# Fitting a helical minibinder to a Phytomonas barrel domain

A β-sheet is an awkward surface for a helix to grip. Its oily side chains need covering, while the charged groups and exposed backbone around its edges need polar partners or water. That is the problem posed by this target, a stress-response A/B barrel domain-containing protein from an unclassified Phytomonas.

Target sequence: MSDDMIHIVLFKFDLEKLAAEFPGDELQKAAKHLEKVVPGLINISLTPRRLPKGGNANNNSGYNYILISRHDDLAALKVYADHIDHKAFQDRIRKCFLAPPLRVDININAKL

Starting binder, 67 residues: DDDLILSSTDELRRLLLAIYSFIQAIGEKYGLSDEEVTEFLDEADGLSSREDALRFFAKVYKKAVQQ

Computed backbone of the complex, before any changes:
Amino acid sequence: MSDDMIHIVLFKFDLEKLAAEFPGDELQKAAKHLEKVVPGLINISLTPRRLPKGGNANNNSGYNYILISRHDDLAALKVYADHIDHKAFQDRIRKCFLAPPLRVDININAKL
Amino acid sequence: DDDLILSSTDELRRLLLAIYSFIQAIGEKYGLSDEEVTEFLDEADGLSSREDALRFFAKVYKKAVQQ
Repeated sequence: MSDDMIHIVLFKFDLEKLAAEFPGDELQKAAKHLEKVVPGLINISLTPRRLPKGGNANNNSGYNYILISRHDDLAALKVYADHIDHKAFQDRIRKCFLAPPLRVDININAKL
Repeated sequence: DDDLILSSTDELRRLLLAIYSFIQAIGEKYGLSDEEVTEFLDEADGLSSREDALRFFAKVYKKAVQQ
């Protein structure tokens, strides 16, 4: 049984800066590039946060994107965190932050 | 990267924010029904501890990927 880690990040992006930094589908392409090059990264998605029915877009709670990735184990998550292509990706998205991201890391079998 | 473990005054509220967004994103990614998403959102309203919230993240993920 692997000790897969699920990495969850909420981002509060300035959406105009994000669109300027990643025109068209460049944000999704950048995230999918990491899937191809980072050892032990099983999958990654970075998508807009869905609003519940009747909810307000980008309220004061106010995170608007979510990243979810799955990694082989904690060591693989550390390889991802330190990977040069992930650091380059981080440098680009950091320009768009309105607040620090919120991160949650979980073991798929709920070990803490 | 200590923002995973939030400040003492807001920790559970921030985890509950993250779990709601996670349920919606994972439901969309893996095709959970609107009914399944609603059930998870309702269950999340009952979470009252950090440990239960973290275990609930794992529960939601496993359900979604087994679809």

Every structure here is computed, and every effect on binding is a call based on the modelled interface, with nothing measured. Each mutant is built on the working design, meaning the best so far, and compared with it.

## Helix 3 and the binder's opening loop

With D to Q at position 3 and R to E at position 55, does the binder hold onto the target as well as before?

Result: No, it is predicted to hold on less well. Position 3 has no steady contact either way. In helix 3, R55 rests against the target's A110, whereas E55 lies against L112, and the binder's K62 loses its hydrogen bond to the target's N109. The charge reversal is the likelier culprit, though neither edit is tested alone.

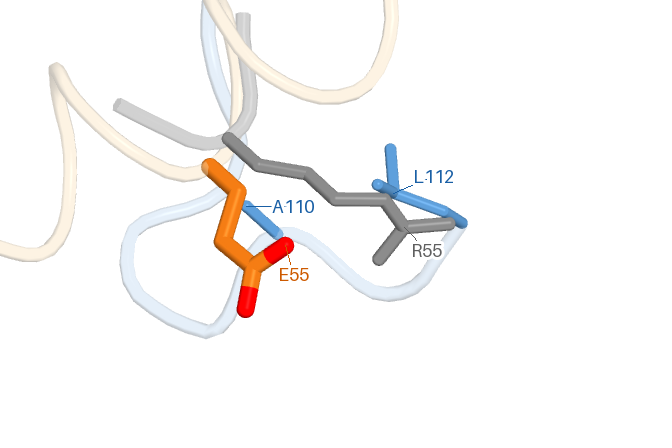
R to E at position 55 beside the target's A110 and L112, with the old side chain gray, the new one orange and target residues blue. The close-ups each come from a single predicted structure, whose polar contacts are dashed; the description keeps to bonds found in a majority of the models.

Is binding worse or better with L to H at position 4?

Result: Neither; predicted binding is about the same. Neither side chain makes steady contact from this loop, which probably explains the tolerance. The edit is not carried forward.

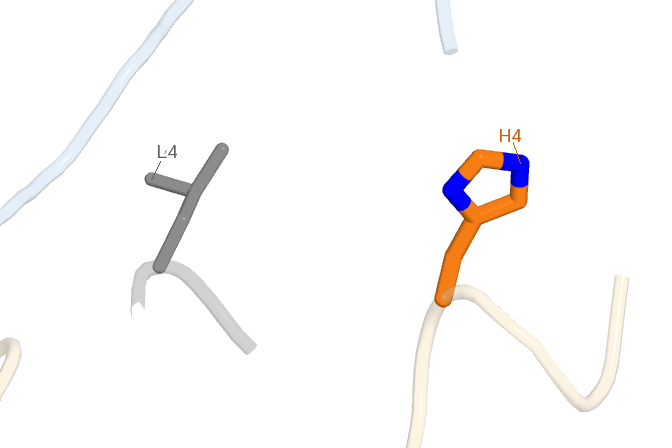
L to H at position 4, with the old binder laid onto the new pose and no target residue close enough to draw.

## Where helices 1 and 3 meet the target

What is the call on L to F at position 17 with K to E at position 62: keep, cut or indifferent?

Result: Cut; predicted binding worsens sharply. In helix 1, L17 touches the target's S61 and Y63, while F17 turns to L10 and L102. K62 lies along the target's I108 and hydrogen-bonds to its backbone and to N109. E62, which cannot donate such bonds, only grazes I108. Either edit could contribute.

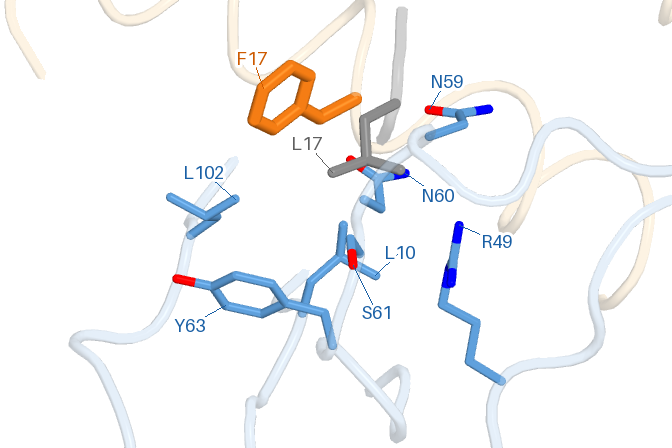
L to F at position 17, with the target's L10, S61, Y63 and L102 among the residues drawn.

Will the target be bound less tightly after L to Q at position 17 and Y to L at position 61?

Result: Yes, far less tightly by prediction, and the model cannot place the binder reliably. Q17 makes an oily position polar, and L61 removes a ring that covers the target's I6, R70 and I108. Both are plausible costs, but the new contacts cannot be read.

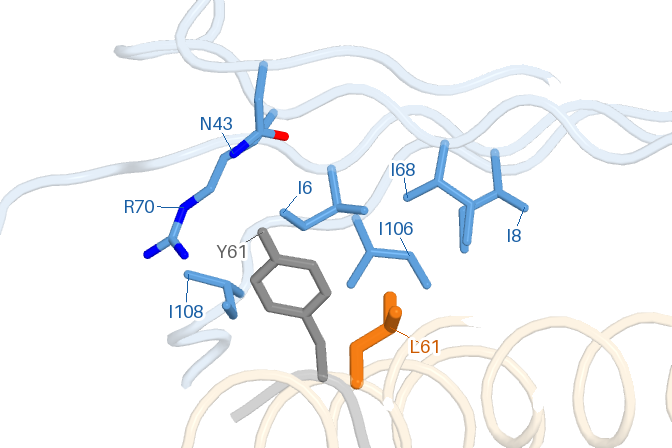
Y to L at position 61, shown with target residues including I6, R70 and I108.

Might Y to H at position 30 be expected to weaken binding?

Result: Yes, poorer binding is expected. Y30, in helix 1, merely brushes the target's N43, and H30 makes no steady contact. So small a difference hardly explains the outcome.

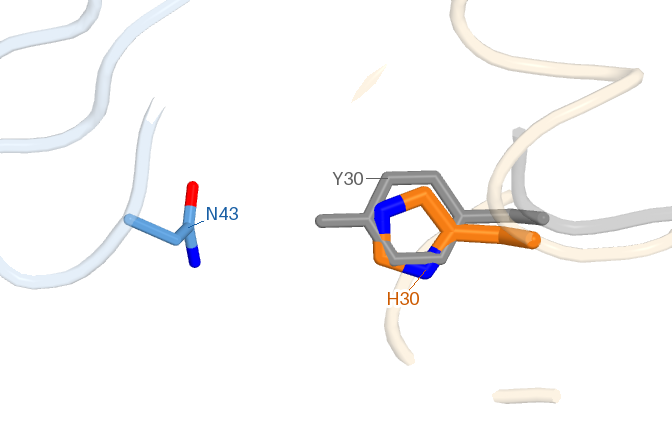
Y to H at position 30, with the target's N43.

Where does a mutant with F to I at position 57 and K to F at position 62 stand against the working design?

Result: Behind it in predicted binding. F57 spans the target's I8, V104 and I106, while the smaller I57 misses V104. F62 still leans on the target's I108 but gives up both of lysine's hydrogen bonds. A new contact between the binder's L54 and the target's I106 apparently falls short of compensating.

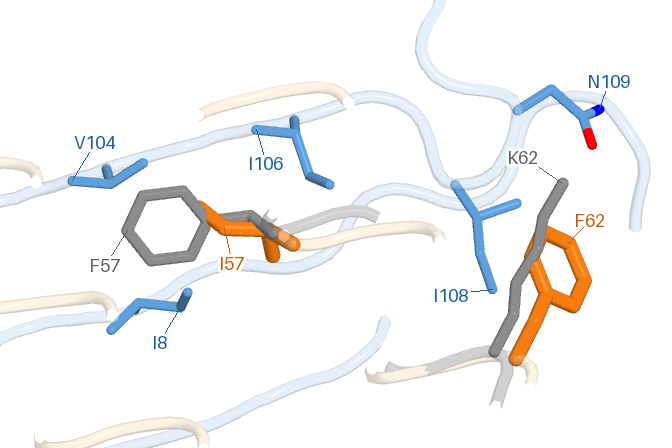
F to I at position 57 and K to F at position 62, with the target's I8, V104, I106, I108 and N109.

Does the binder hold on as well with K to H at position 62 alone?

Result: No, its predicted grip is weaker. H62 preserves the packing and backbone hydrogen bond at the target's I108, but loses the bond to N109. The binder's R55 also leaves the target's A110. Lysine's reach and charge may suit this edge better than a short ring does.

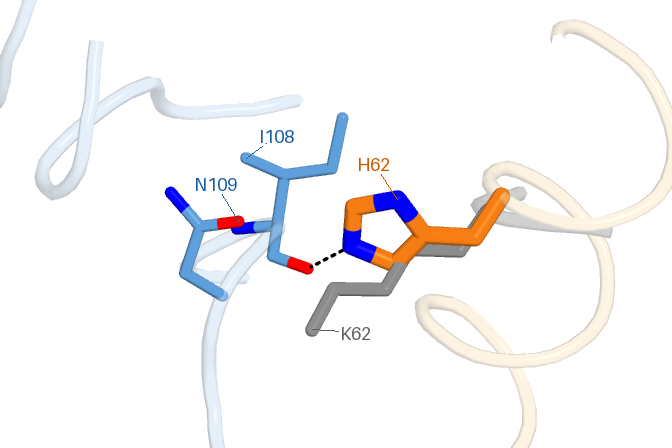
K to H at position 62, next to the target's I108 and N109.

Is binding worse or better with L to I at position 17 and A to R at position 58?

Result: Better, according to the prediction, and this mutant becomes the working design. I17 keeps the target's Y63 and trades S61 for L102. A58 touches only the target's A110, but R58 stretches across I106, I108 and A110 and hydrogen-bonds to the backbone of N107 and L112. Arginine fits this chemistry, with a carbon stem for oily neighbours and a tip that donates to carbonyls.

Elsewhere, the binder's Y20 gains the target's P52, while its A25, R55 and F57 lose I66, A110 and V104 respectively. R58 looks like the main contributor, but the two edits share the credit.

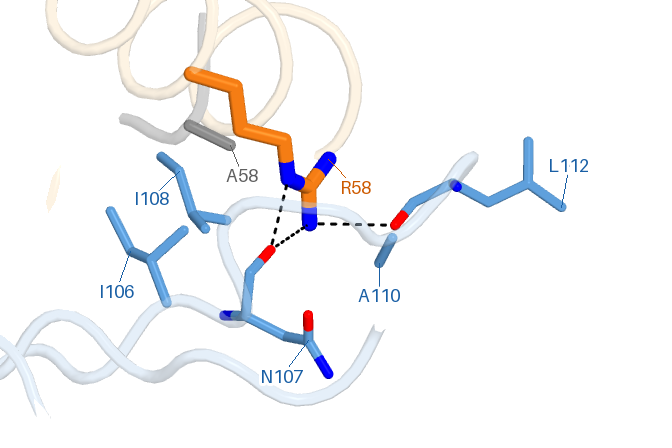
A to R at position 58, with the target's I106, N107, I108, A110 and L112.

## Along the face of helix 1

Keep, cut or indifferent on S to L at position 21?

Result: Cut; predicted binding drops steeply. S21 touches and hydrogen-bonds to the target's R49. L21 gives up that bond while contacting L10, R49 and N60, and the binder's E28 gains packing against the target's R50. The added contacts do not explain the drop, though a branched side chain may fit awkwardly here.

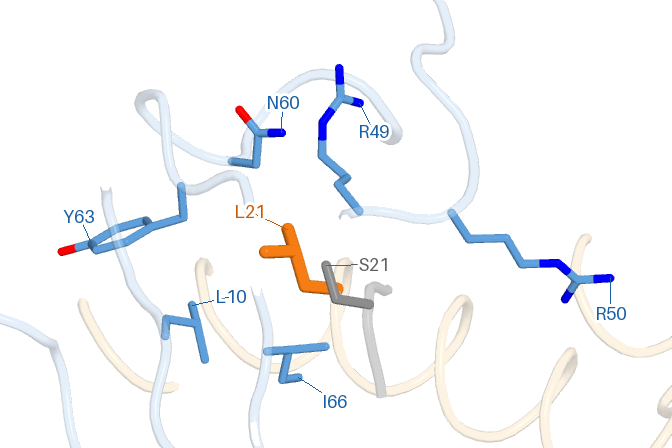
S to L at position 21, among target residues including L10, R49 and N60.

Will the target be bound less tightly when S to L at position 21 comes with K to L at position 29?

Result: Yes, much less tightly in the model. L21 again meets the target's L10 and R49. K29 hydrogen-bonds to the target's N43 in the working design, whereas L29 simply rests on S45. The binder shifts, its F57 regaining the target's V104 while its I17 loses Y63 and L102. The second edit offers no rescue.

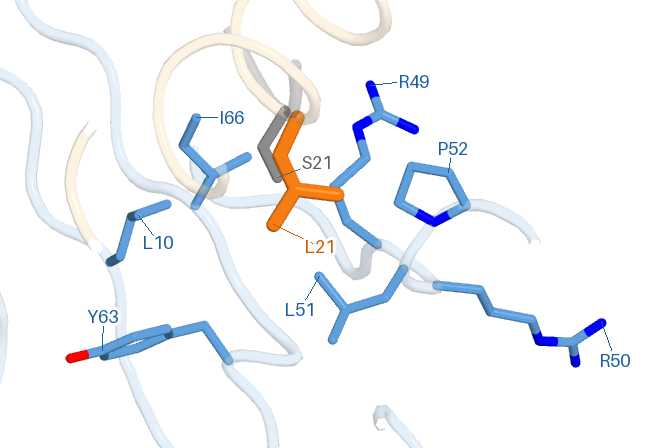
S to L at position 21 in the double mutant, with target residues including L10, R49 and R50.

Might F to W at position 22 with E to D at position 28 bind more poorly?

Result: Yes, much poorer binding is expected. W22 still covers the target's I8 and I68, and D28 keeps the salt bridge to its R50. Their neighbours change, however: the binder's A18, S21 and A25 gain contacts, while its I17 loses the target's Y63 and L102 and its I26 loses I68. The larger ring or shorter acid may reseat the helix.

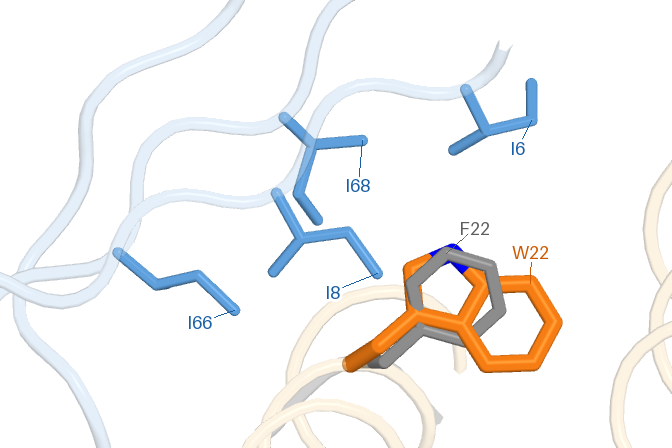
F to W at position 22, with the target's I6, I8, I66 and I68.

Where does I to Y at position 17 stand relative to the working design?

Result: Behind it, as modelled. Y17 keeps the target's L102 but exchanges Y63 for S61, and the binder's Y20 comes off the target's P52. Phenylalanine here also misses Y63, suggesting that a compact aliphatic side chain fits better than a ring.

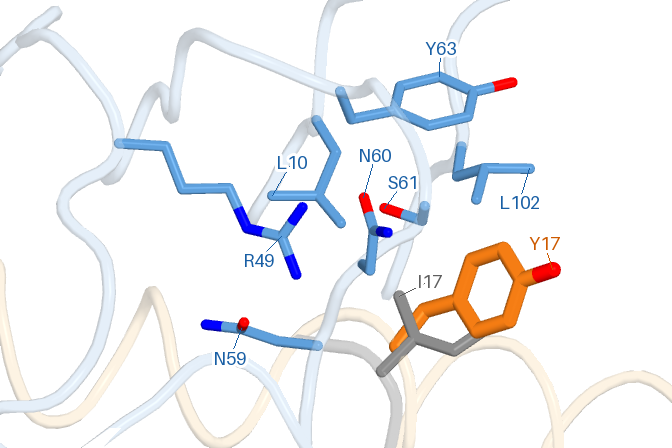
I to Y at position 17, with target residues including S61, Y63 and L102.

Does the binder hold on as well with L to F at position 15 and I to V at position 26?

Result: No, its predicted hold is far weaker. F15 touches the target's V104 just as leucine does, while V26, one carbon smaller than isoleucine, scarcely reaches I68. The binder's A25 gains the target's I66, and its L41 replaces Y20 against P52. Extra bulk at one end and a gap at the other may both hurt.

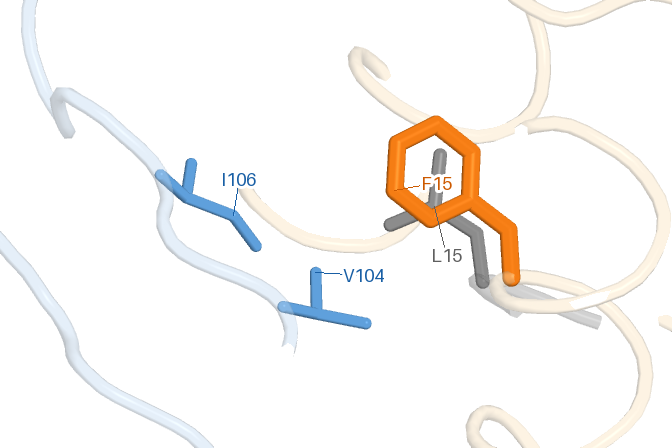
L to F at position 15, beside the target's V104 and I106.

Is binding worse or better with R to I at position 14 and Y to M at position 20?

Result: Much worse, by prediction. R14 lies on the target's L102 and hydrogen-bonds to the backbone of R103. I14 touches L102 and V104 but cannot make that bond, and M20 loses tyrosine's contact with the target's P52. The binder moves, gaining contacts with the target's I6, I8 and L10 while its I17 and I26 lose their former partners. R14 may help hold the helix in register, though its role is not isolated.

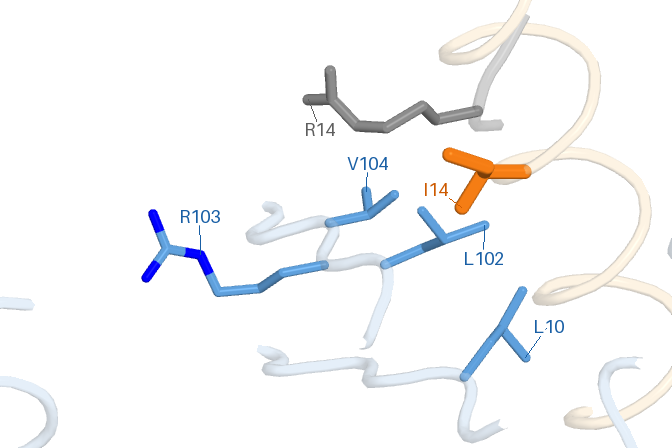
R to I at position 14, with the target's L10, L102, R103 and V104.

## The target's tail and the loop around R49

Keep, cut or indifferent on E to K at position 28 with R to Y at position 58?

Result: Cut; predicted binding is far worse, and no trustworthy pose emerges. K28 puts a positive charge where glutamate pairs with the target's R50. Y58 removes the arginine tip that bonds to the backbone of the target's N107 and L112. Either could unsettle the complex.

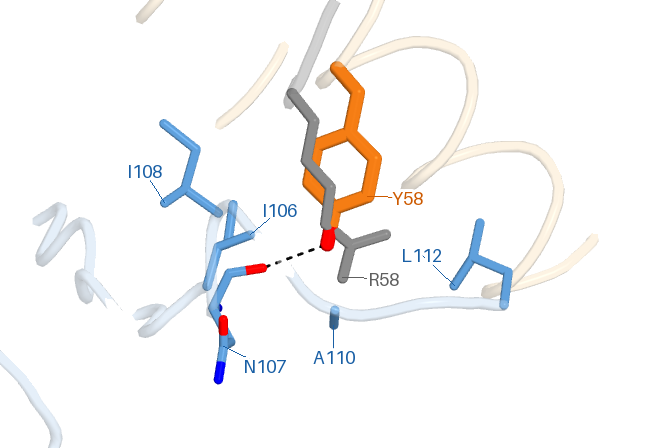
R to Y at position 58, with the target's I106, N107, I108, A110 and L112.

Will the target be bound less tightly after K to V at position 62?

Result: Yes, the model has it bound far less tightly. In the working design, K62 packs against the target's I108 and bonds to its backbone. V62 loses the bond and nearly all the packing, and the binder's Y20 leaves the target's P52. Valine seems too short, and it also favors helices less than lysine does.

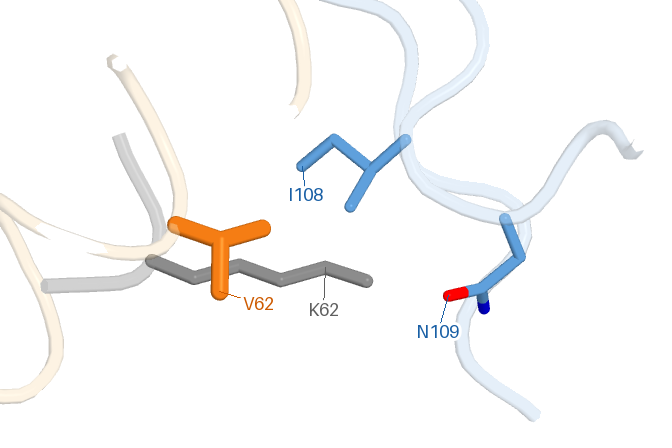
K to V at position 62, near the target's I108 and N109.

Might S to M at position 21 be expected to bind more poorly?

Result: No, it is predicted to bind better, and it becomes the working design. M21 gives up serine's hydrogen bond to the target's R49 but packs against L10, R49, Y63, Y65 and I66. The binder's Y20 loses the target's P52. Leucine sacrifices the same bond and fares far worse, so shape probably matters: flexible, unbranched methionine reaches Y63, Y65 and I66, which leucine misses.

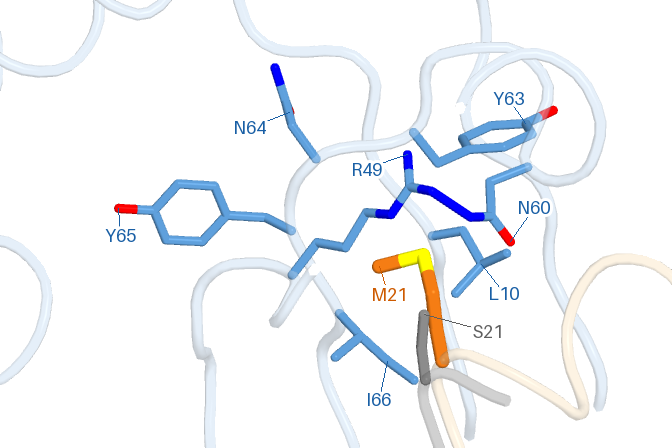
S to M at position 21, surrounded by target residues including L10, R49, Y63, Y65 and I66.

Where does Y to K at position 20 stand against the working design?

Result: Far behind it in predicted binding. Y20 now has no steady target contact, and K20 only skims the target's N60. The binder's A18 loses the target's L10, its I26 loses I68 and its R58 loses I106, while new contacts form with I6, V104 and I106. The local contacts do not explain this; tyrosine may support the binder's own structure.

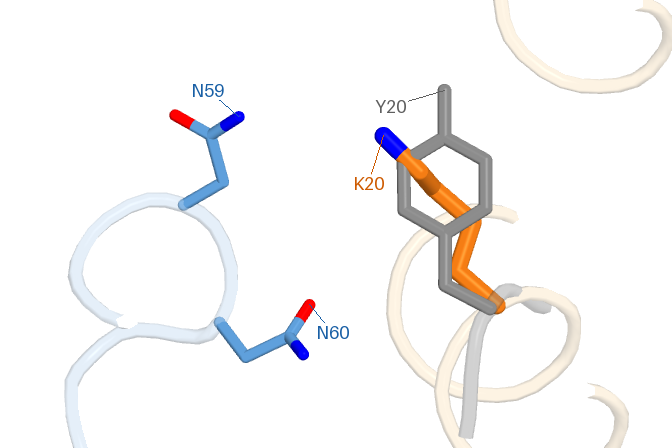
Y to K at position 20, with the target's N59 and N60.

## The whole interface

The best design carries L to I at position 17, S to M at position 21 and A to R at position 58. It is predicted to bind far better than the starting design, with a confidently modelled interface.

Final sequence: DDDLILSSTDELRRLLIAIYMFIQAIGEKYGLSDEEVTEFLDEADGLSSREDALRFFRKVYKKAVQQ

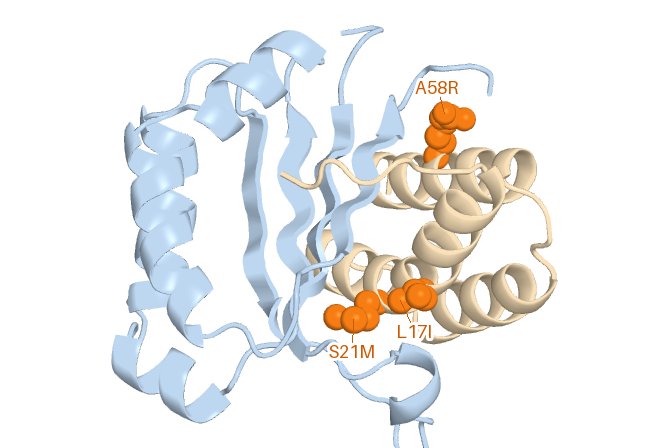
The final complex, with the target pale blue, the binder pale orange and side chains that differ from the start as orange spheres.

Over the target's sheet, the predictions favor closely fitted hydrophobic side chains. The binder's L15 covers V104, A18 meets L10, F22 and I26 share I68, F57 bridges I8 and I106, and Y61 lies over I6, R70 and I108. Binder position 17 appears to suit a compact aliphatic residue, and position 21 a long, unbranched one.

At the edges, they favor long side chains that both pack and make polar bonds. The binder's R14, R58 and K62 reach the target's backbone, and its E28 pairs with the target's R50.

The predictions argue against leucine at binder position 21, tyrosine at 17, histidine or valine at 62, and replacing Y20 or Y30 just because they hardly touch the target. Paired edits add a more tentative warning against reversing charges at the edges or resizing the hydrophobic residues over the sheet.